Antibody mutations against a Bacillus subtilis sporulation protein

The surface covered by this antibody Fv lay across the helices and C-terminal tail of the Sigma-G-dependent sporulation-specific SASP protein from Bacillus subtilis. It combined charged and polar helical side chains with a tyrosine and a closing run of leucines. Every structure here was predicted, and every binding outcome was inferred from those models rather than measured.

Target sequence: MDVTLGYLRESLSNHLENEVCQRICKKMLAKRYANEEEFVKDLDDNEMSFLNHVLEKEIKYAQNEQDQKRAKELNEVYELLL

Starting antibody: VH: QVQLVQSGAEVKKPGASVKVSCKASGYTFTDDPMHWVRQAPGQGLEWIGYIVIKYGLTYYNQKFKNRVTMTRDTSTSTAYMELSRLRSEDTAVYYCARIERDPRFEGRAMDIWGQGTTLTVSS VL: DIQMTQSPSSLSASVGDRVTITCKASQSLSFDGKNYLNWYQQKPGKAPKLLIYAASSLQSGVPSRFSGSGSGTDFTLTISPVQAEDFATYYCQQSYGIPLTFGAGTKLELK

A model of the two together, with the target as the first chain:
Amino acid sequence: MDVTLGYLRESLSNHLENEVCQRICKKMLAKRYANEEEFVKDLDDNEMSFLNHVLEKEIKYAQNEQDQKRAKELNEVYELLL
Amino acid sequence: QVQLVQSGAEVKKPGASVKVSCKASGYTFTDDPMHWVRQAPGQGLEWIGYIVIKYGLTYYNQKFKNRVTMTRDTSTSTAYMELSRLRSEDTAVYYCARIERDPRFEGRAMDIWGQGTTLTVSS
Amino acid sequence: DIQMTQSPSSLSASVGDRVTITCKASQSLSFDGKNYLNWYQQKPGKAPKLLIYAASSLQSGVPSRFSGSGSGTDFTLTISPVQAEDFATYYCQQSYGIPLTFGAGTKLELK
């Protein structure tokens, strides 16, 4: 699994009660993605919108804990979104 | 000073295409996505879509049914929107607008707009 | 798609009045305590200008007589006191989800 997508999967694990999050996770497991751009292209509008919100929260959390590696990797996905 | 400057007015016939340009200055062009919004005469604002400038990744409002193409040229800091198979109802002012990526995630708003490009589609 | 219902469609006011414009979303615009609702002002022949972002945050350079409030689905733009330069059309806009959508607009006219 791509390193960036590994960080993303870990972040999504904090939101598994949400049905949209479950669909995103199923997509991530159902196919081997070469990179985060290929993954984001498979998302529908609701999944894109949800992911955009989760990443804002998770990046802020990583920055507040001074986890620069995690913040950087998550931001590489966030840069592909809205 | 952050600025978006758009190409000039266009007059087209139904079935033609138009390509509008939006040149950015005063900020790092690749940092923020570019949105496109239109406004028909006497009407409200309608979102067309956006392009992630850094990667060229695009998202379009489904109402345009694959008639729109957004591109950019990072060497000239210019975004483009092309609308094909024009109809009279495409007559509108077309705006580019950026959403500044806020490192604190305090909101997603169109803080800088181009001056608008008037498109008239008439037979 | 998230529908934005803006009211009234127009209103008349005098300089010095307090004006309230409302915007209702067809679903909540809130995530993690933030409300993804913006307000824009547009004068004839001009591009829209950002006034309020995140429901209640005043954009830099915008006079403090403009204020935003509300959360979830119900939002309000207040202008108090109205000045001569405030006669314009006002739009709310959600940036919560794709596609981004605007209210139909509220035209503020001199009484």

Numbering runs sequentially along each chain. Antibody residues are marked heavy or light, and unmarked residues belong to the target. Each variant was compared with the parent sequence, meaning the best design up to that point.

Variant 1. Heavy Y50M came with light F31S/P99D. Heavy Y50, in CDR-H2, had rested against L81 and L82 and hydrogen-bonded to the L82 backbone. Light F31, in CDR-L1, had covered H53, V54 and K57, while light P99, in CDR-L3, grazed D45. The variant was predicted to bind far worse and could not be placed reliably. Removing rings from both chains may have cost too much packing.

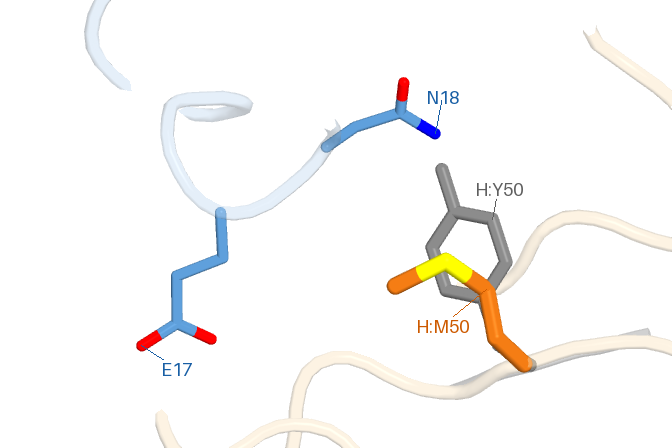
Heavy Y50M is shown near target E17 and N18, with the old binder laid onto the new pose, the old side chain gray, the new one orange and target residues blue. These views use one predicted model apiece and draw its polar contacts as dashes; the text follows the consensus of the predictions, so the two can differ.

Variant 2. Heavy V52I/R108K changed a CDR-H2 valine touching L80 and a CDR-H3 arginine that contacted N52 and L82, hydrogen-bonded to H53 and paired with E56. Predicted affinity increased, making this the parent sequence. The isoleucine reached L81 as well as L80. The lysine kept the E56 salt bridge and formed hydrogen bonds to Y78 and the L82 backbone. Either mutation could have improved the fit around the tail.

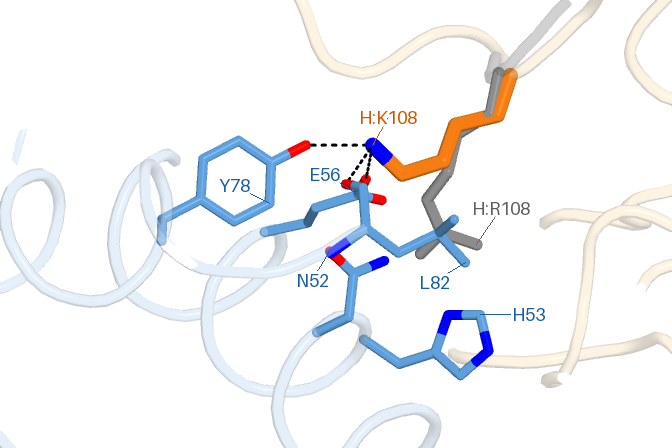
Heavy R108K is shown with target N52, H53, E56, Y78 and L82.

Variant 3. Heavy I52Y, at the position touching L80 and L81, accompanied light I98L/P99R in CDR-L3. Light I98 had lain against D45, M48 and L82, its backbone bonded to S49, and light P99 had brushed D45. This variant scored far below the parent sequence. Its pose was uncertain, so crowding by the larger side chains was only one possible explanation.

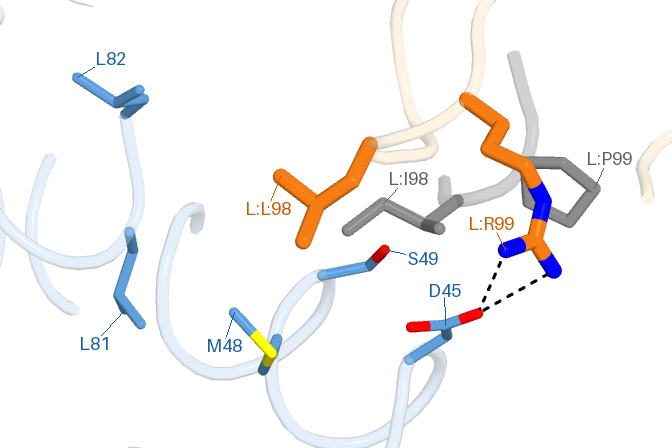
Light I98L/P99R is shown with target D45, M48, S49, L81 and L82.

Variant 4. Light S95L replaced a CDR-L3 serine in marginal contact with L82. The result was expected to be a stronger binder and was carried forward. The leucine only skimmed H53 and L82, and heavy I52 lost its contact with L81, so the contacts did not explain the gain.

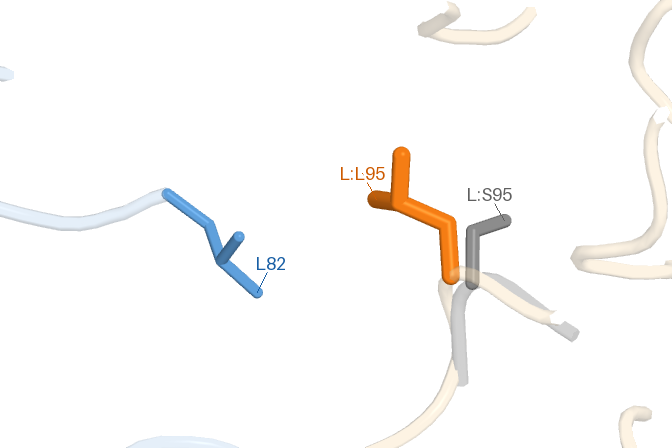
Light S95L is shown with target L82.

Variant 5. Heavy R101K/D102M/P103R rewrote part of CDR-H3. Of the old residues, only the arginine had steadily engaged the target, touching E79 and bonding to the E79 and L81 backbones. Predicted affinity was essentially unchanged, and the parent sequence stayed. The lysine kept those bonds and added the Y78 backbone, while heavy R104 replaced heavy F105 against Y78. Gains and losses may have cancelled.

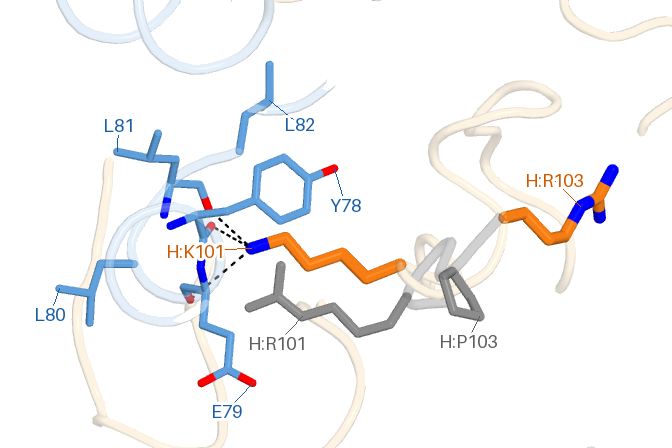
Heavy R101K/P103R is shown with target Y78, E79, L80, L81 and L82.

Variant 6. Heavy Y50V was combined with light Y36K/P99R. Heavy Y50 had touched L82, light Y36 in CDR-L1 had hydrogen-bonded to H53 and E56, and light P99 had sat just within reach of D45. The variant scored about level with the parent sequence and was not kept. The valine still met L82, while light K36 and light R99 formed salt bridges with E56 and D45, respectively. Such pairs may only have repaid the cost of stripping water from their charges.

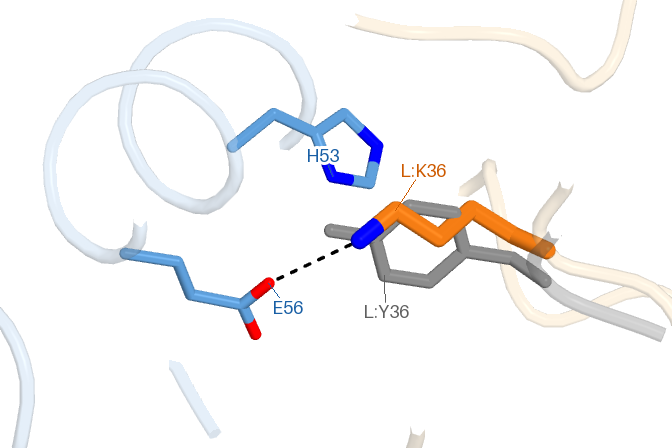
Light Y36K is shown with target H53 and E56.

Variant 7. Heavy E100N/R101K/D102M replaced the arginine bonded to the E79 and L81 backbones, along with its acidic neighbours, which had no lasting target contact. It was predicted to bind slightly better and became the parent sequence. Heavy K101 and heavy K108 now lay against Y78, and heavy F105 reached Q63, although some hydrogen bonds were lost. The new neighbours also stayed off the target, so any benefit from them was probably indirect, through loop shape or charge.

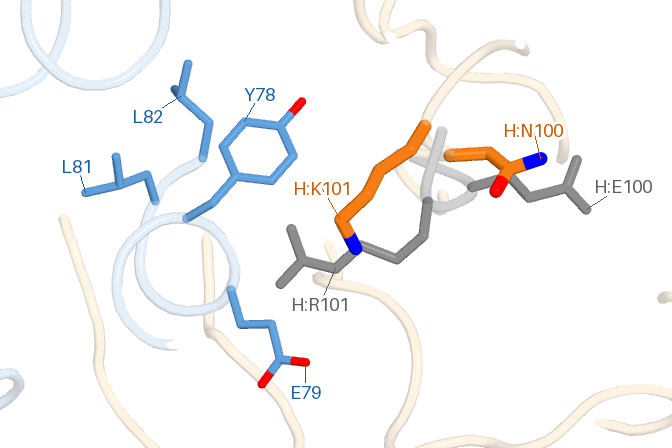
Heavy E100N/R101K is shown with target Y78, E79, L81 and L82.

Variant 8. Light I98G removed the side chain lying against D45, M48 and L82, at a position whose backbone bonded to S49. Predicted affinity decreased. Glycine retained only a faint contact with D45, and the S49 bond disappeared. As the sole mutation, it suggested that this site needed a side chain to fill the space and perhaps steady the loop.

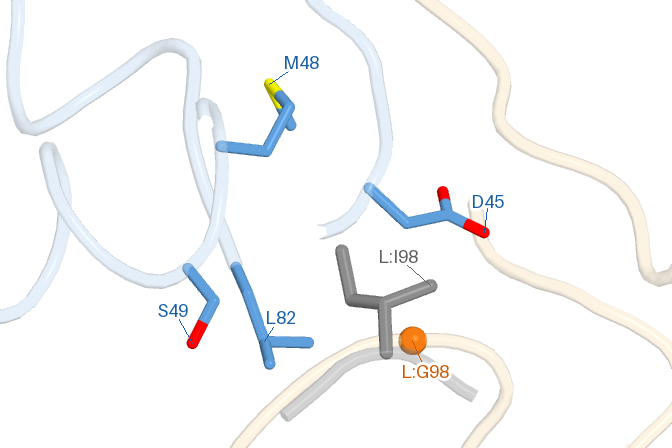
Light I98G is shown with target D45, M48, S49 and L82.

Variant 9. Heavy K108I replaced a lysine that by then touched Y78 and hydrogen-bonded to N52 and the L81 backbone. The variant was predicted to bind about as well, and lysine was retained. Both the isoleucine and heavy H35 met L82, so nonpolar packing may have compensated for the missing bonds.

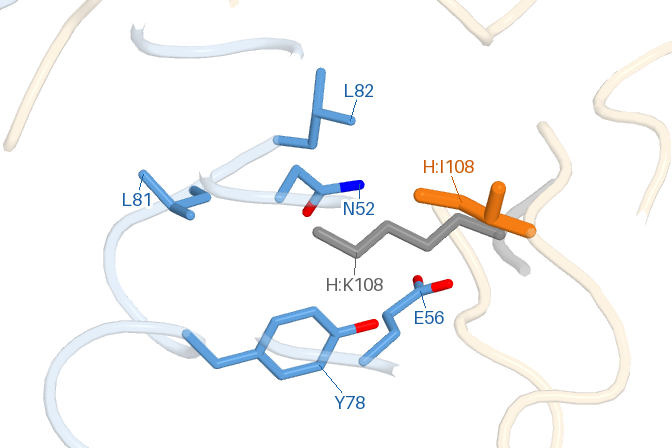
Heavy K108I is shown with target N52, E56, Y78, L81 and L82.

Variant 10. Heavy Y55F/K108Y came with light Y36H. Heavy Y55, in CDR-H2, had touched L80 and bonded to E79, heavy K108 had engaged N52, Y78 and L81, and light Y36 had touched H53 and bonded to E56. This was expected to be a weaker binder. Heavy Y108 kept only the N52 bond, heavy F55 and light H36 packed without bonding to the glutamates, and heavy F105 left E56 and I59. Any of these losses could have contributed.

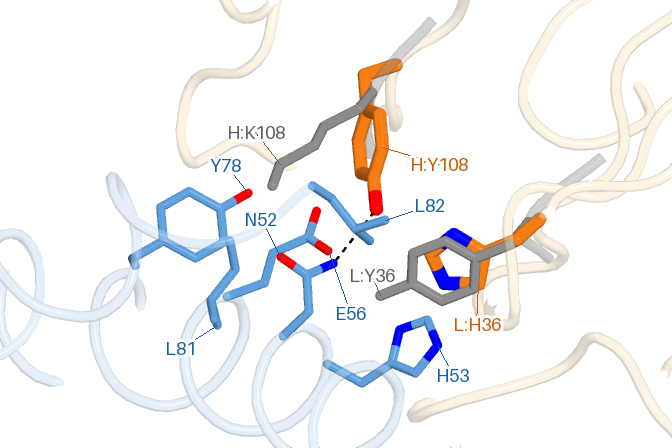
Heavy K108Y and light Y36H are shown with target N52, H53, E56, Y78, L81 and L82.

Variant 11. Heavy L57Q/F105S was paired with light F31N. Heavy L57, in CDR-H2, had contacted K41 and L80. Heavy F105, in CDR-H3, had spanned E56, I59, K60, Q63 and Y78, and light F31 had covered F50, H53, V54 and K57. Predicted affinity decreased sharply. The glutamine and asparagine both found hydrogen bonds, but the serine made no stable contact. The new polar bonds apparently could not replace broad aromatic packing.

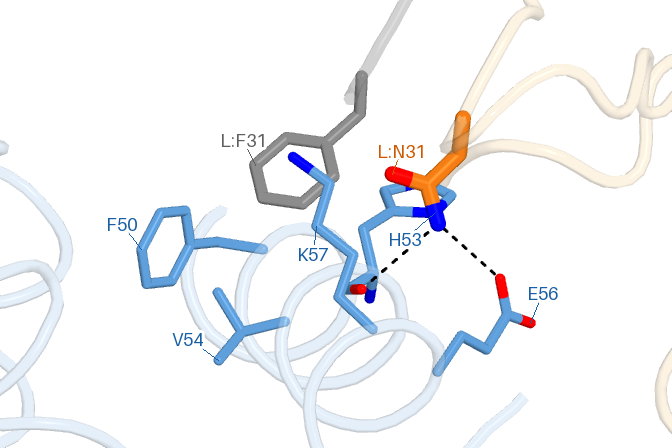
Light F31N is shown with target F50, H53, V54, E56 and K57.

Variant 12. Heavy Y55M/L57W joined light I98Y. The old heavy residues had shared L80, with the tyrosine bonding to E79 and the leucine touching K41, while light I98 had met D45, M48, S49 and L82. The variant scored slightly above the parent sequence and replaced it. Heavy M55 touched E37 and L80, and heavy W57 spread over E37, V40, K41 and L80, bonding to the E37 backbone. Light Y98 kept the earlier contacts and bonded to the L82 backbone. Rings able to both pack and donate hydrogen bonds plausibly suited these sites.

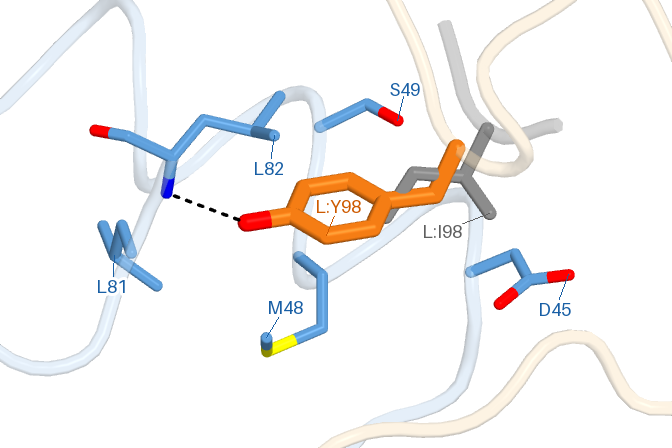
Light I98Y is shown with target D45, M48, S49, L81 and L82.

Variant 13. Heavy F105K was tested with light Y36N/L100E. Heavy F105 had covered E56, I59, K60 and Y78, light Y36 had engaged H53 and E56, and light L100 in CDR-L3 had touched L82. The combination was predicted to bind worse. The lysine only bonded to Q63, the asparagine lost steady contact, and the glutamate sat against L82. Lost packing and a charge beside a nonpolar side chain were both possible causes.

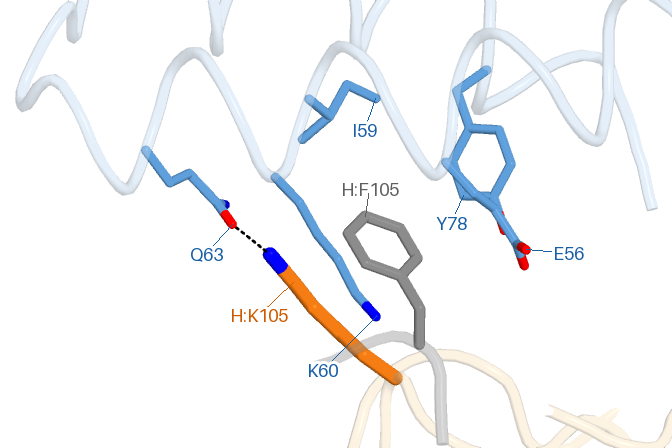
Heavy F105K is shown with target E56, I59, K60, Q63 and Y78.

Variant 14. Heavy F105M alone exchanged the ring over E56, I59, K60 and Y78 for a flexible nonpolar chain. Predicted affinity hardly moved, and phenylalanine stayed. Methionine preserved these contacts except K60, suggesting that the patch needed hydrophobic bulk more than aromaticity.

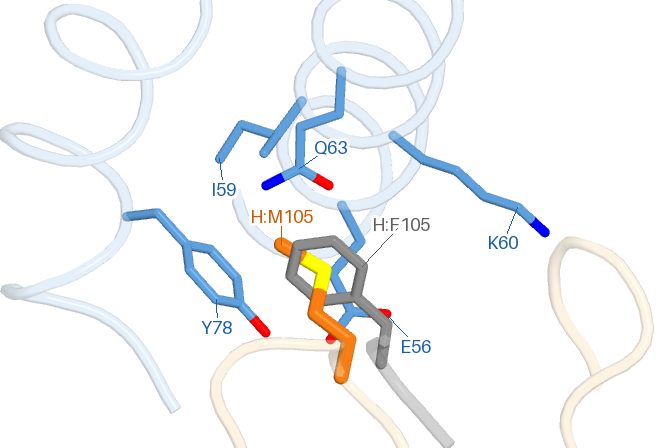
Heavy F105M is shown with target E56, I59, K60, Q63 and Y78.

Variant 15. Heavy E106S/K108Y accompanied light K34N. Heavy E106 had lacked a steady partner, while heavy K108 had bonded to N52, E56, Y78 and the L82 backbone. Light K34, in CDR-L1, had paired with E56 while lying near the like-charged K60. The variant scored below the parent sequence. The tyrosine hydrogen-bonded to N52, E56 and Y78, but neither the serine nor the asparagine engaged the target. Losing the salt bridges to E56 may have outweighed the ring's added packing.

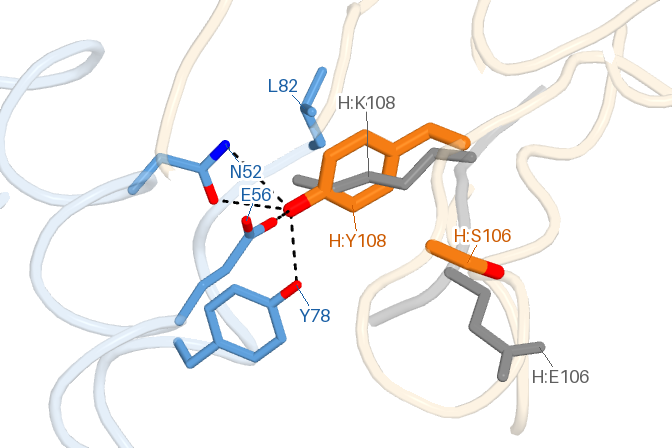
Heavy E106S/K108Y is shown with target N52, E56, Y78 and L82.

The best design overall was variant 12, carrying heavy V52I/Y55M/L57W/E100N/R101K/D102M/R108K and light S95L/I98Y. It was predicted to bind far better than the starting antibody, with a confidently modelled interface.

Final antibody: VH: QVQLVQSGAEVKKPGASVKVSCKASGYTFTDDPMHWVRQAPGQGLEWIGYIIIKMGWTYYNQKFKNRVTMTRDTSTSTAYMELSRLRSEDTAVYYCARINKMPRFEGKAMDIWGQGTTLTVSS VL: DIQMTQSPSSLSASVGDRVTITCKASQSLSFDGKNYLNWYQQKPGKAPKLLIYAASSLQSGVPSRFSGSGSGTDFTLTISPVQAEDFATYYCQQLYGYPLTFGAGTKLELK

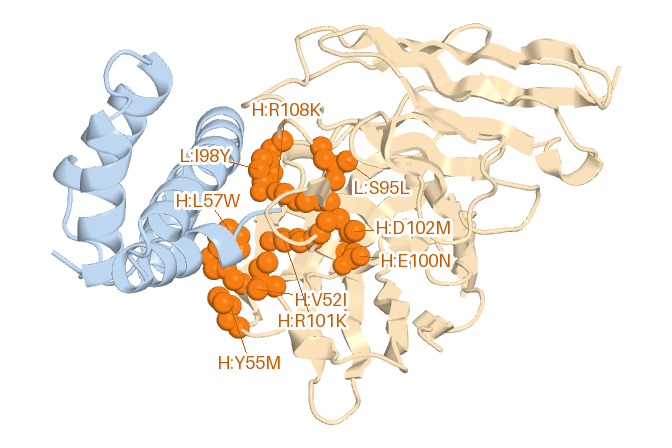
The whole final complex is shown with the target pale blue, the antibody pale orange and the side chains that differ from the start as orange spheres.

Against this target, the predictions favored nonpolar packing around the terminal leucines together with hydrogen bonds to their backbone. Heavy I52, heavy M55, heavy W57, light Y98 and light L100 supplied packing, while heavy Y50, heavy K101, heavy K108 and light Y98 supplied the bonds. Leucine at light 95 was also favored, for unclear reasons. On the helices, the preferred designs had phenylalanine or methionine at heavy 105 over I59 and Y78, phenylalanine at light 31 against H53, and partners for E56, such as tyrosine or lysine at light 36 and lysine at light 34. Lysine at heavy 108 could also pair with E56, although isoleucine was tolerated there.

The clearest choice to avoid was glycine at light 98. The predictions also disfavored variants with serine or lysine at heavy 105, tyrosine at heavy 52 or heavy 108, small polar residues at light 31, histidine or asparagine at light 36, or glutamate at light 100, though each was tested only alongside other mutations.